# Improving a nanobody against a Uma2 family endonuclease

The target is a Uma2 family endonuclease from Cyanophyceae, possibly one domain of a longer protein. Its sequence: MNLAPDFVIEIRSKNDSLAKLKAKMEEYISNGVQLGWLIDSKNQQAFVYRRDGSITQYPATAILSGEDVVPGFNLLLTKLL

The site centers on a target strand, D6 to I11, with loop residues L3 to P5 and V69 to F73, plus L75 and helix residue Y28, around it. It is mostly greasy, with charge at D6 and E10.

The binder is a nanobody, numbered sequentially rather than by an antibody scheme. Starting sequence: QVQLVESVGGLVQPGDSLRLSCAASGPTSRLGVMAWFRQVPGKEREFVSHILGDDYTKYADSVEGRFTISRDSAKRTVYLQMNTLAPEDTAAYYCAASGKIIVFGRRAEDYDSWGQGTLVTVSS

Modelled complex:
Amino acid sequence: MNLAPDFVIEIRSKNDSLAKLKAKMEEYISNGVQLGWLIDSKNQQAFVYRRDGSITQYPATAILSGEDVVPGFNLLLTKLL
Amino acid sequence: QVQLVESVGGLVQPGDSLRLSCAASGPTSRLGVMAWFRQVPGKEREFVSHILGDDYTKYADSVEGRFTISRDSAKRTVYLQMNTLAPEDTAAYYCAASGKIIVFGRRAEDYDSWGQGTLVTVSS
């Protein structure tokens, strides 16, 4: 039984510290979240955090994938940025 | 904060269908998660279904194939179509929504906003 959600999205507002949000994403992963997206509209980028500890940075033109965690779900970042 | 109002439930017979709706007011997001939970007295709230975005849906095993969650973003409304109802489906049904952090999860704790609940009774 998974006690944490499988998938989370954090969207950075202009008053949010990127460093604090990155720390929060690490905490989500350590608590059992399988996939997390940190959308950084201020710096026009996104970060994908995975249960295996990997982190991938994407430019604003990317399409983010739900991978095996949210199969078939995709997000074109320009719709948020 | 989002406010959620469920439609009136009802008393139905086994095999009947019923459609619940939940209207949201306040700030909502197309990426926001909306969910249905249900509760039998004396038990904790049980996950029924949730929807991410317009159409990415998941269901509890006990209702998959019988219930359908859907969303009308223009009306800020989520629906639960309940088919082939059985006495075991009798419960208070609650609409829920994710908050600032978009969480696609099955625990009640994953949701920030809740409706008042609406009773669905399936006679035995």

In the starting model, the binder's I102 and F104 (CDR3) make backbone-to-backbone hydrogen bonds with the target's I9 and F7. Around them, L31 (CDR1) meets L75 and L80, L52 (CDR2) meets F7 and F73, and Y56 (CDR2) covers V70, P71 and F73.

Every structure and every outcome here is computed by a structure prediction model, by comparing its interface scores; nothing was measured. Each mutant is compared with the working design, meaning the best so far.

## 1. Y to M at position 56, I to N at position 102

With Y to M at position 56 and I to N at position 102 in place, the target is predicted to be engaged far worse than by the working design, which stays as it was. Y56 hydrogen-bonds through its side chain to the target's P71 backbone, and I102 lies against I9. The model places neither new side chain reliably. One likely factor is that M cannot make Y's side-chain hydrogen bond.

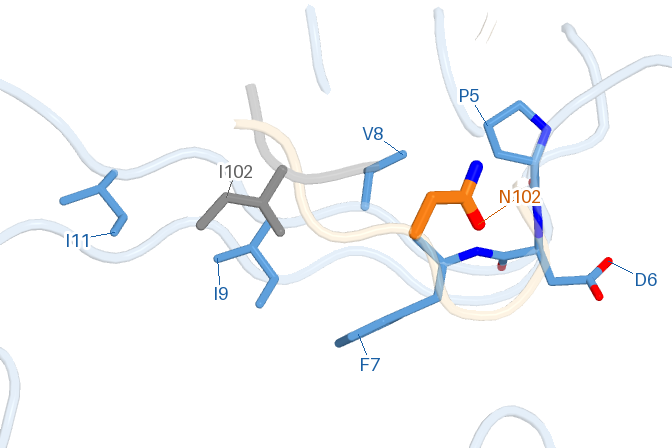
Close-up of I to N at position 102, laid onto the earlier design's pose, with the old side chain gray, the new one orange and target residues including F7, V8 and I9 blue. Dashes in these pictures mark polar contacts in a single prediction; some don't hold up in repeat predictions, and the text doesn't count them.

## 2. I to T at position 102, R to K at position 107

I'd call I to T at position 102 with R to K at position 107 a heavy loser for predicted binding of the target, so the working design is kept. I102 sits on the target's I9, while R107 touches L3 and hydrogen-bonds to its backbone. Neither replacement gets a dependable position. T is more polar than I, which probably suits the greasy I9 less.

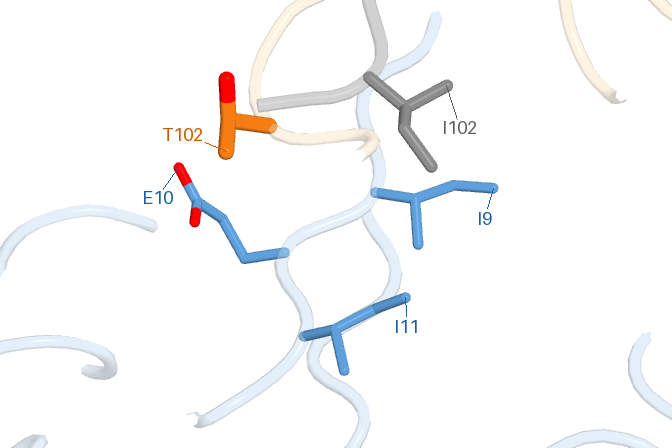
Close-up of I to T at position 102, with the target's I9, E10 and I11.

## 3. L to V at position 31, K to H at position 100

The binder bearing L to V at position 31 and K to H at position 100 is predicted to underperform the working design by a wide margin, and is dropped. L31 rests on the target's L75 and L80; K100 forms a salt bridge with D16. The new contacts can't be read with confidence. H is mostly uncharged at neutral pH, so it would probably pair less well with D16.

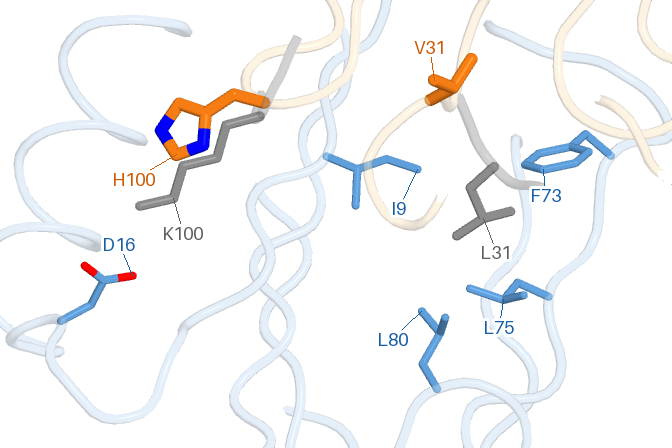
Close-up of L to V at position 31 and K to H at position 100, laid onto the earlier design's pose, with target residues including D16, L75 and L80.

## 4. L to M at position 52, I to F at position 101

Swapping in L to M at position 52 and I to F at position 101 is expected to leave a much weaker binder of the target, so the working design doesn't change. L52 fills in against the target's F7 and F73, and I101 against E10 and Y28. The model is unsure where either new side chain goes. F is bulkier than I, and may be too large beside E10 and Y28.

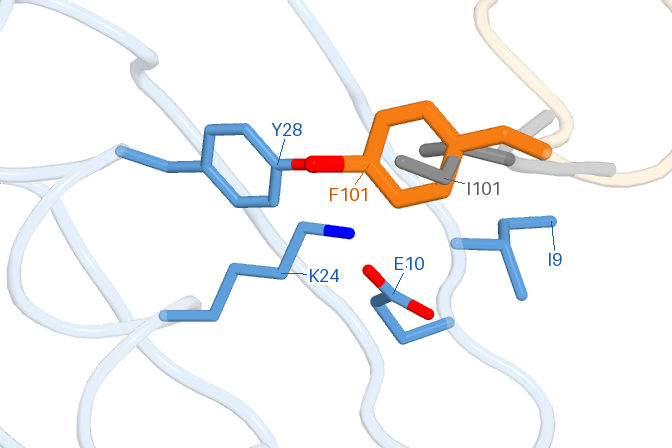
Close-up of I to F at position 101, with the target's I9, E10, K24 and Y28.

## 5. L to T at position 52, V to L at position 103

Grafting L to T at position 52 and V to L at position 103 onto the working design is predicted to loosen its grip on the target severely, and neither substitution is carried forward. L52 lies on the target's F7 and F73, V103 on P5 and V8. No trustworthy new contacts emerge. T is smaller and more polar than L, a plausible handicap between two F side chains, though polarity wouldn't account for M at the same position.

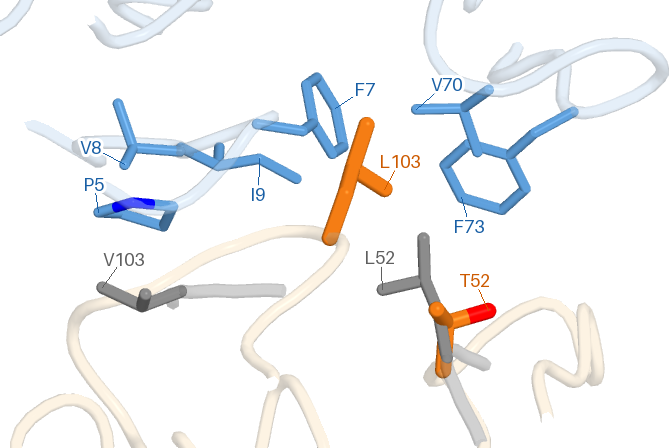
Close-up of V to L at position 103 and L to T at position 52, laid onto the earlier design's pose, with target residues including P5, F7, V8 and F73.

## 6. V to A at position 33, G to R at position 105

With V to A at position 33 and G to R at position 105 in place, the target is predicted to be engaged worse than by the working design, which remains in use. V33 has no lasting contact with the target, and G105 only grazes P5. The new arrangement is uncertain. My guess is that R, large and charged, crowds a spot where G had no side chain at all.

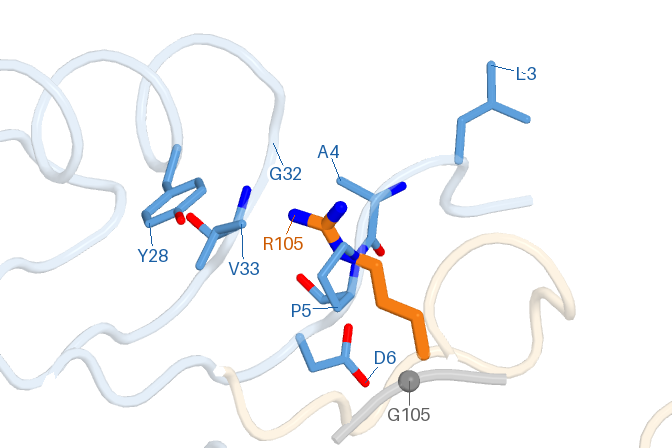
Close-up of G to R at position 105, laid onto the earlier design's pose, with target residues including A4, P5 and D6.

## 7. L to F at position 31, I to A at position 101

I'd call L to F at position 31 with I to A at position 101 a winner for predicted binding of the target, and this mutant becomes the working design. F31 keeps L's contacts with the target's L75 and L80. A101 is left with light touches on I9, E10 and Y28. The backbone of F104 gains a hydrogen bond with D6, while Y56 loses its bond to the P71 backbone. The extra backbone bond may help, but the two substitutions can't be credited separately.

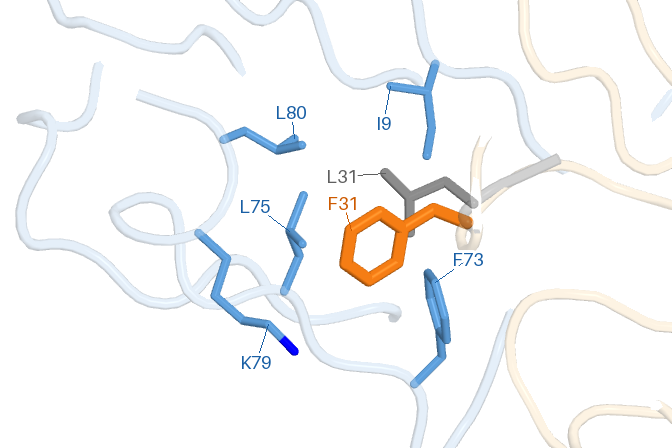
Close-up of L to F at position 31, with target residues including F73, L75 and L80.

## 8. A to H at position 101, G to L at position 105

The binder bearing A to H at position 101 and G to L at position 105 is predicted to underperform the working design badly, so A101 and G105 stay. Both make only light contact: A101 with the target's I9, E10 and Y28, G105 with P5. The model can't place the replacements firmly. Both are much larger than what they replace, so crowding is a reasonable suspicion.

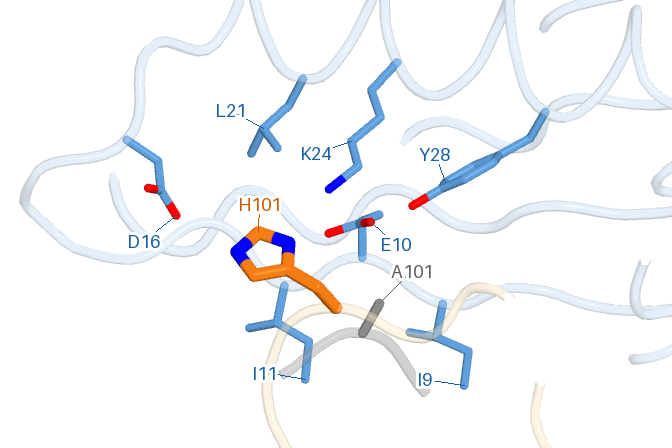
Close-up of A to H at position 101, with target residues including I9, E10, K24 and Y28.

## 9. G to S at position 53, R to S at position 107

Swapping in G to S at position 53 and R to S at position 107 is expected to leave a far weaker binder of the target, and the working design stands. G53 has no stable contact to lose. R107 lies along the target's N2 and L3, and S is much shorter, so it probably covers less of them. The modelled contacts of the mutant are too uncertain to confirm that.

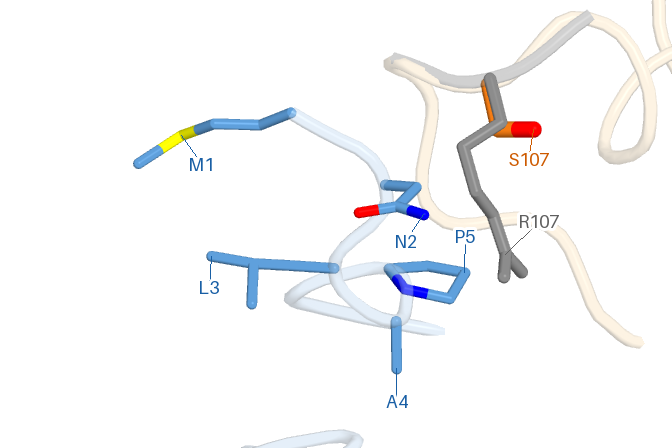
Close-up of R to S at position 107, laid onto the earlier design's pose, with target residues including N2, L3 and A4.

## 10. I to M at position 102, V to Y at position 103

Grafting I to M at position 102 and V to Y at position 103 onto the working design is predicted to loosen its grip on the target drastically, so both are discarded. I102 covers the target's I9, and V103 nestles against P5 and V8. Neither new side chain has a clear position. Y is far larger than V and may not fit there. M is still greasy, so polarity can't explain every loss seen with changes at position 102.

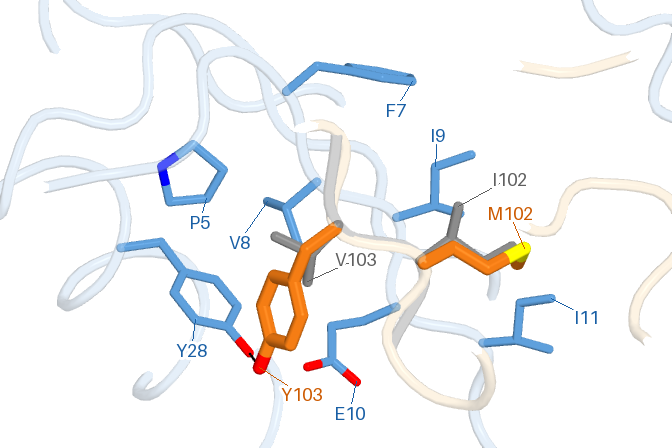
Close-up of V to Y at position 103 and I to M at position 102, with target residues including P5, V8 and I9.

## 11. S to F at position 29, A to R at position 101

With S to F at position 29 and A to R at position 101 in place, the target is predicted to be engaged worse than by the working design, which is retained. Yet there are new contacts: F29 reaches the target's I11 and L80, and R101 forms a salt bridge with E10. Against that, K100 loses its salt bridge with D16, and the backbone of F104 loses its hydrogen bond with D6. Presumably the losses outweigh the gains.

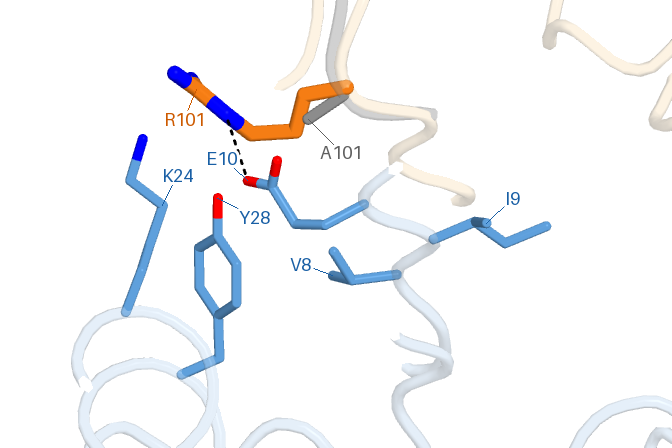
Close-up of A to R at position 101, with target residues including I9, E10 and Y28.

## 12. R to K at position 30, F to L at position 104

I'd call R to K at position 30 with F to L at position 104 a big winner for predicted binding of the target, and it becomes the new working design. L104 keeps everything F104 had: backbone hydrogen bonds with the target's D6 and F7, and contact with the F7 side chain. K30 gives up a faint touch on K79. Y56 now hydrogen-bonds to the V69 backbone, which may contribute, but the contacts hardly explain so large a gain, or which substitution drives it.

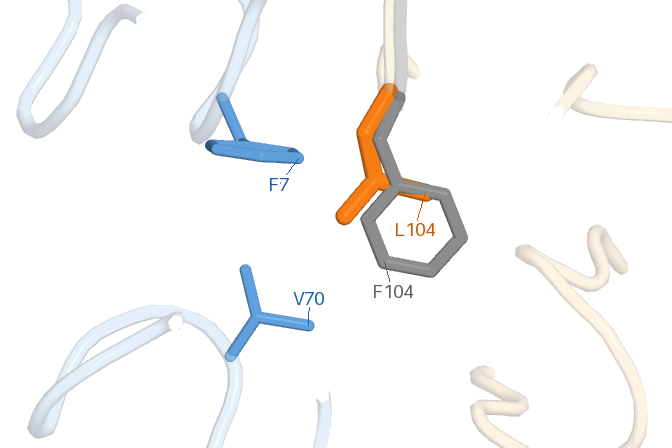
Close-up of F to L at position 104, with the target's F7 and V70.

## 13. A to D at position 101, L to F at position 104

The binder bearing A to D at position 101 and L to F at position 104 is predicted to underperform the working design by a lot, so A101 and L104 remain. F104 holds both backbone hydrogen bonds and adds contact with the target's V70. D101 gains a salt bridge with K24 and a hydrogen bond to Y28, but puts its negative charge near E10. Y56 loses its bond to the V69 backbone. Repulsion from E10 is a likely cost, though R's favorable pairing there didn't rescue its mutant either.

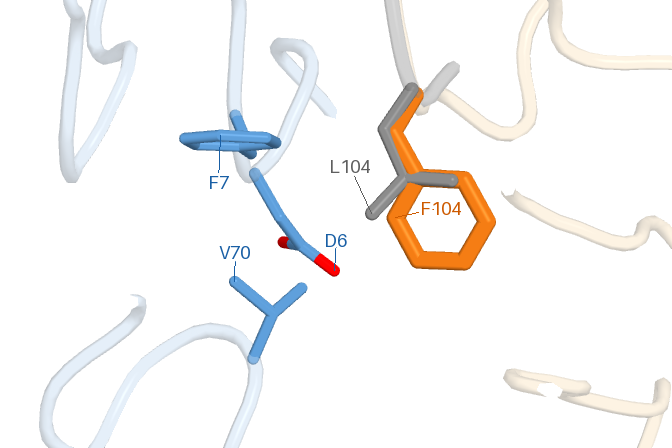
Close-up of L to F at position 104, with the target's D6, F7 and V70.

## 14. L to H at position 104, R to Y at position 107

Swapping in L to H at position 104 and R to Y at position 107 is expected to leave a drastically weaker binder of the target, and the working design is unchanged. L104 lies against the target's F7, while R107 now only skims L3, A4 and P5. The replacements have no well-defined contacts. H is more polar than L, which probably makes it a poorer partner for F7.

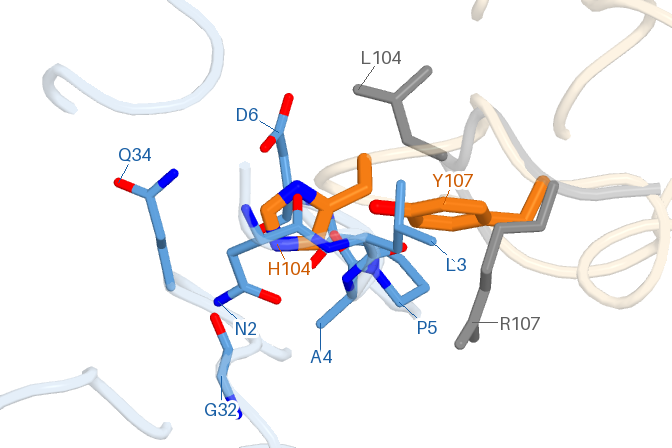
Close-up of L to H at position 104 and R to Y at position 107, laid onto the earlier design's pose, with target residues including L3, A4, P5 and D6.

## 15. Y to F at position 56, R to D at position 107

Grafting Y to F at position 56 and R to D at position 107 onto the working design is predicted to loosen its grip on the target greatly, so Y56 and R107 stay. Y56 touches the target's V70 and P71 and bonds to the V69 backbone. F is Y without the hydroxyl, so it cannot make that side-chain hydrogen bond, a probable part of the loss. D also reverses the charge at 107, and the uncertain model can't separate the two.

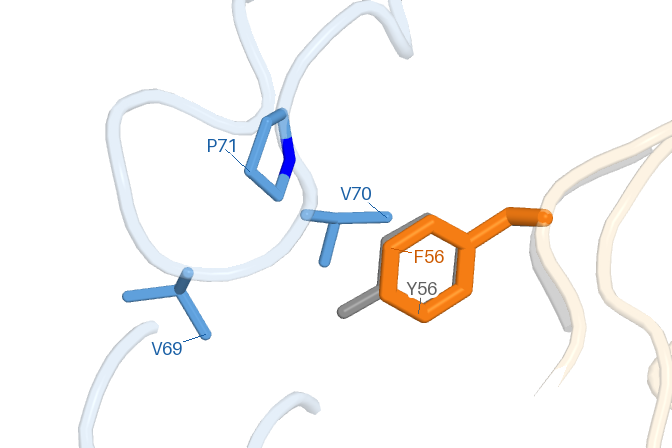
Close-up of Y to F at position 56, with the target's V69, V70 and P71.

## 16. F to M at position 31, Y to L at position 56

With F to M at position 31 and Y to L at position 56 in place, the target is predicted to be engaged far worse than by the working design, which carries on. F31 sits on the target's L75, and Y56 on V70 and P71. Where the new side chains settle is unclear. Both replacements are greasy but not aromatic, so greasiness alone is apparently not enough for this pair.

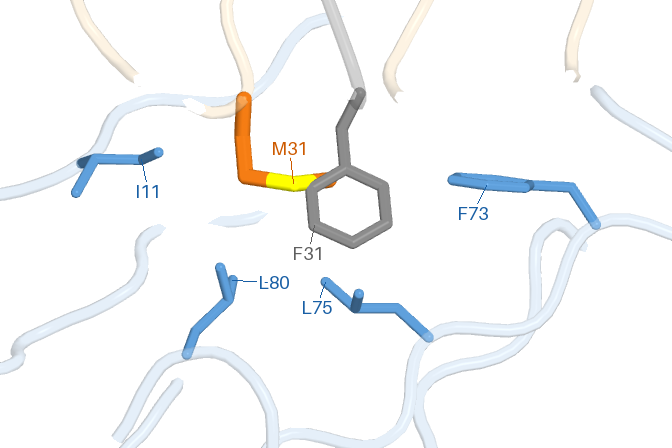
Close-up of F to M at position 31, with the target's I11, F73, L75 and L80.

## 17. Y to A at position 56, L to I at position 104

I'd call Y to A at position 56 with L to I at position 104 a severe loser for predicted binding of the target, and the working design holds. A is too small to replace Y56's contacts with the target's V70 and P71, and has no side-chain hydrogen bond to offer V69, which is probably costly. I matches L in size and greasiness, so if it adds to the loss, the contacts don't show why.

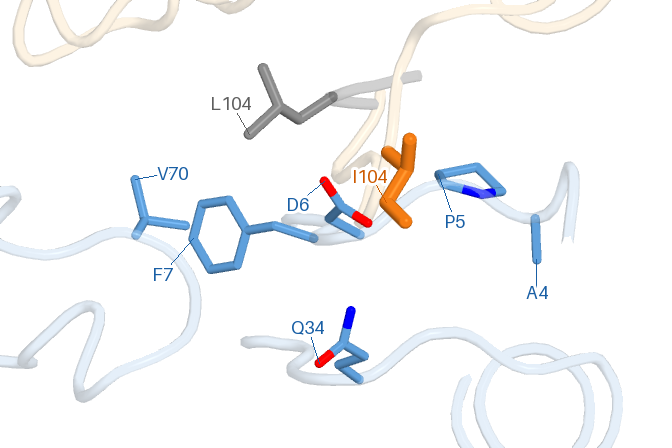
Close-up of L to I at position 104, laid onto the earlier design's pose, with target residues including D6, F7 and V70.

## 18. G to Y at position 105, D to R at position 110

The binder bearing G to Y at position 105 and D to R at position 110 is predicted to underperform the working design heavily, and neither substitution is kept. G105 and D110 each just brush the target's P5. The mutant's own contacts are poorly resolved. Y is very bulky next to G, so crowding may again be involved, but R also flips the charge at 110.

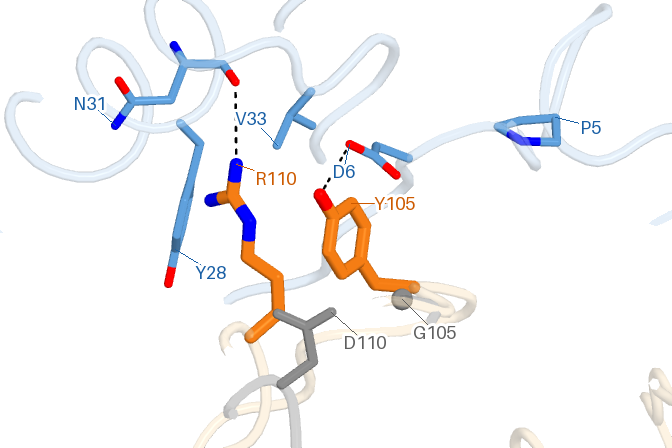
Close-up of D to R at position 110 and G to Y at position 105, with target residues including P5, D6 and Y28.

## 19. F to I at position 31, D to E at position 110

Swapping in F to I at position 31 and D to E at position 110 is expected to leave a much weaker binder of the target, so F31 and D110 stay. I31 still reaches the target's L75, and E110 still lightly touches P5, now with L3 as well. But the whole pose shifts, and Y56 loses its hydrogen bond to the V69 backbone. Losing F's aromatic ring may matter, though the contacts at 31 look much the same.

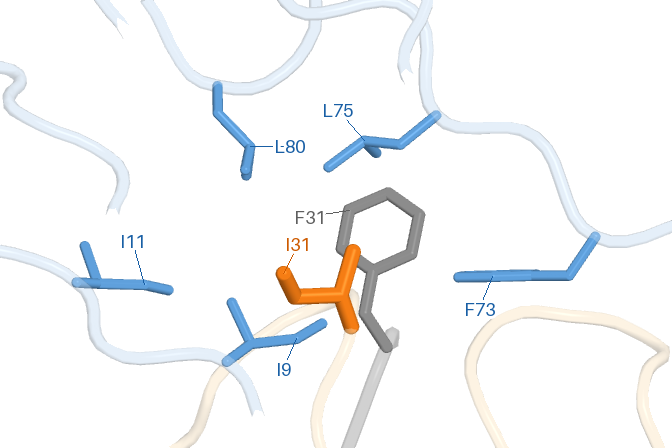
Close-up of F to I at position 31, with target residues including F73, L75 and L80.

## The best design, and what this target wants from a binder

The overall best is the mutant from section 12. It differs from the start by F31, A101, K30 and L104, and is predicted to bind far better, with moderate confidence in its modelled interface. Final sequence: QVQLVESVGGLVQPGDSLRLSCAASGPTSKFGVMAWFRQVPGKEREFVSHILGDDYTKYADSVEGRFTISRDSAKRTVYLQMNTLAPEDTAAYYCAASGKAIVLGRRAEDYDSWGQGTLVTVSS

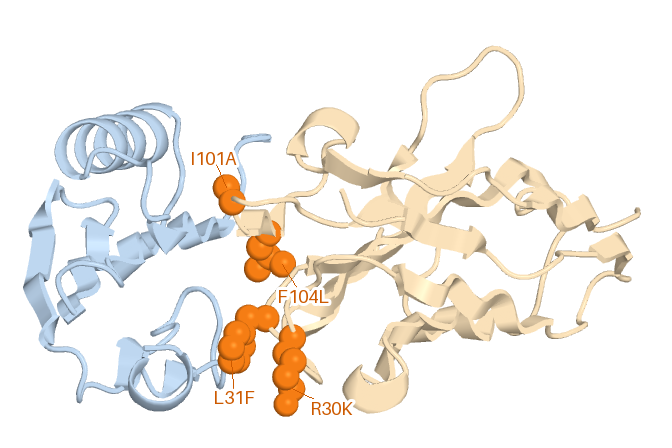
The whole final complex, with the target pale blue, the binder pale orange and the side chains that differ from the start as orange spheres.

The predictions favor a greasy CDR3 stretch along the target's D6 to I9, held by backbone hydrogen bonds. There, keep I at 102 against I9, a compact V at 103 against P5 and V8, and L at 104 against F7. N, T and M at 102, L and Y at 103, and H, I and a return to F at 104 all came in losing mutants.

Around that stretch, they favor aromatic F at 31 over L75, L at 52 against F7 and F73, and Y at 56, which offers both a ring and a side-chain hydrogen bond to the 69 to 71 loop. M, F, L and A at 56 all lack that bond, and all were in losing mutants. The bond isn't everything, though, since mutant 7 improved without it.

At 101, small A is favored near E10; F, H, R and D all came with losses, even where new salt bridges formed. Avoid bulk at 105, where R, L and Y fared badly, and leave R107 and D110 alone.

Every mutant carried two substitutions, so these are patterns across pairs, not proven single effects. The clearest general lesson is that an added contact is predicted to help only if the strand pairing and its greasy surroundings stay in place.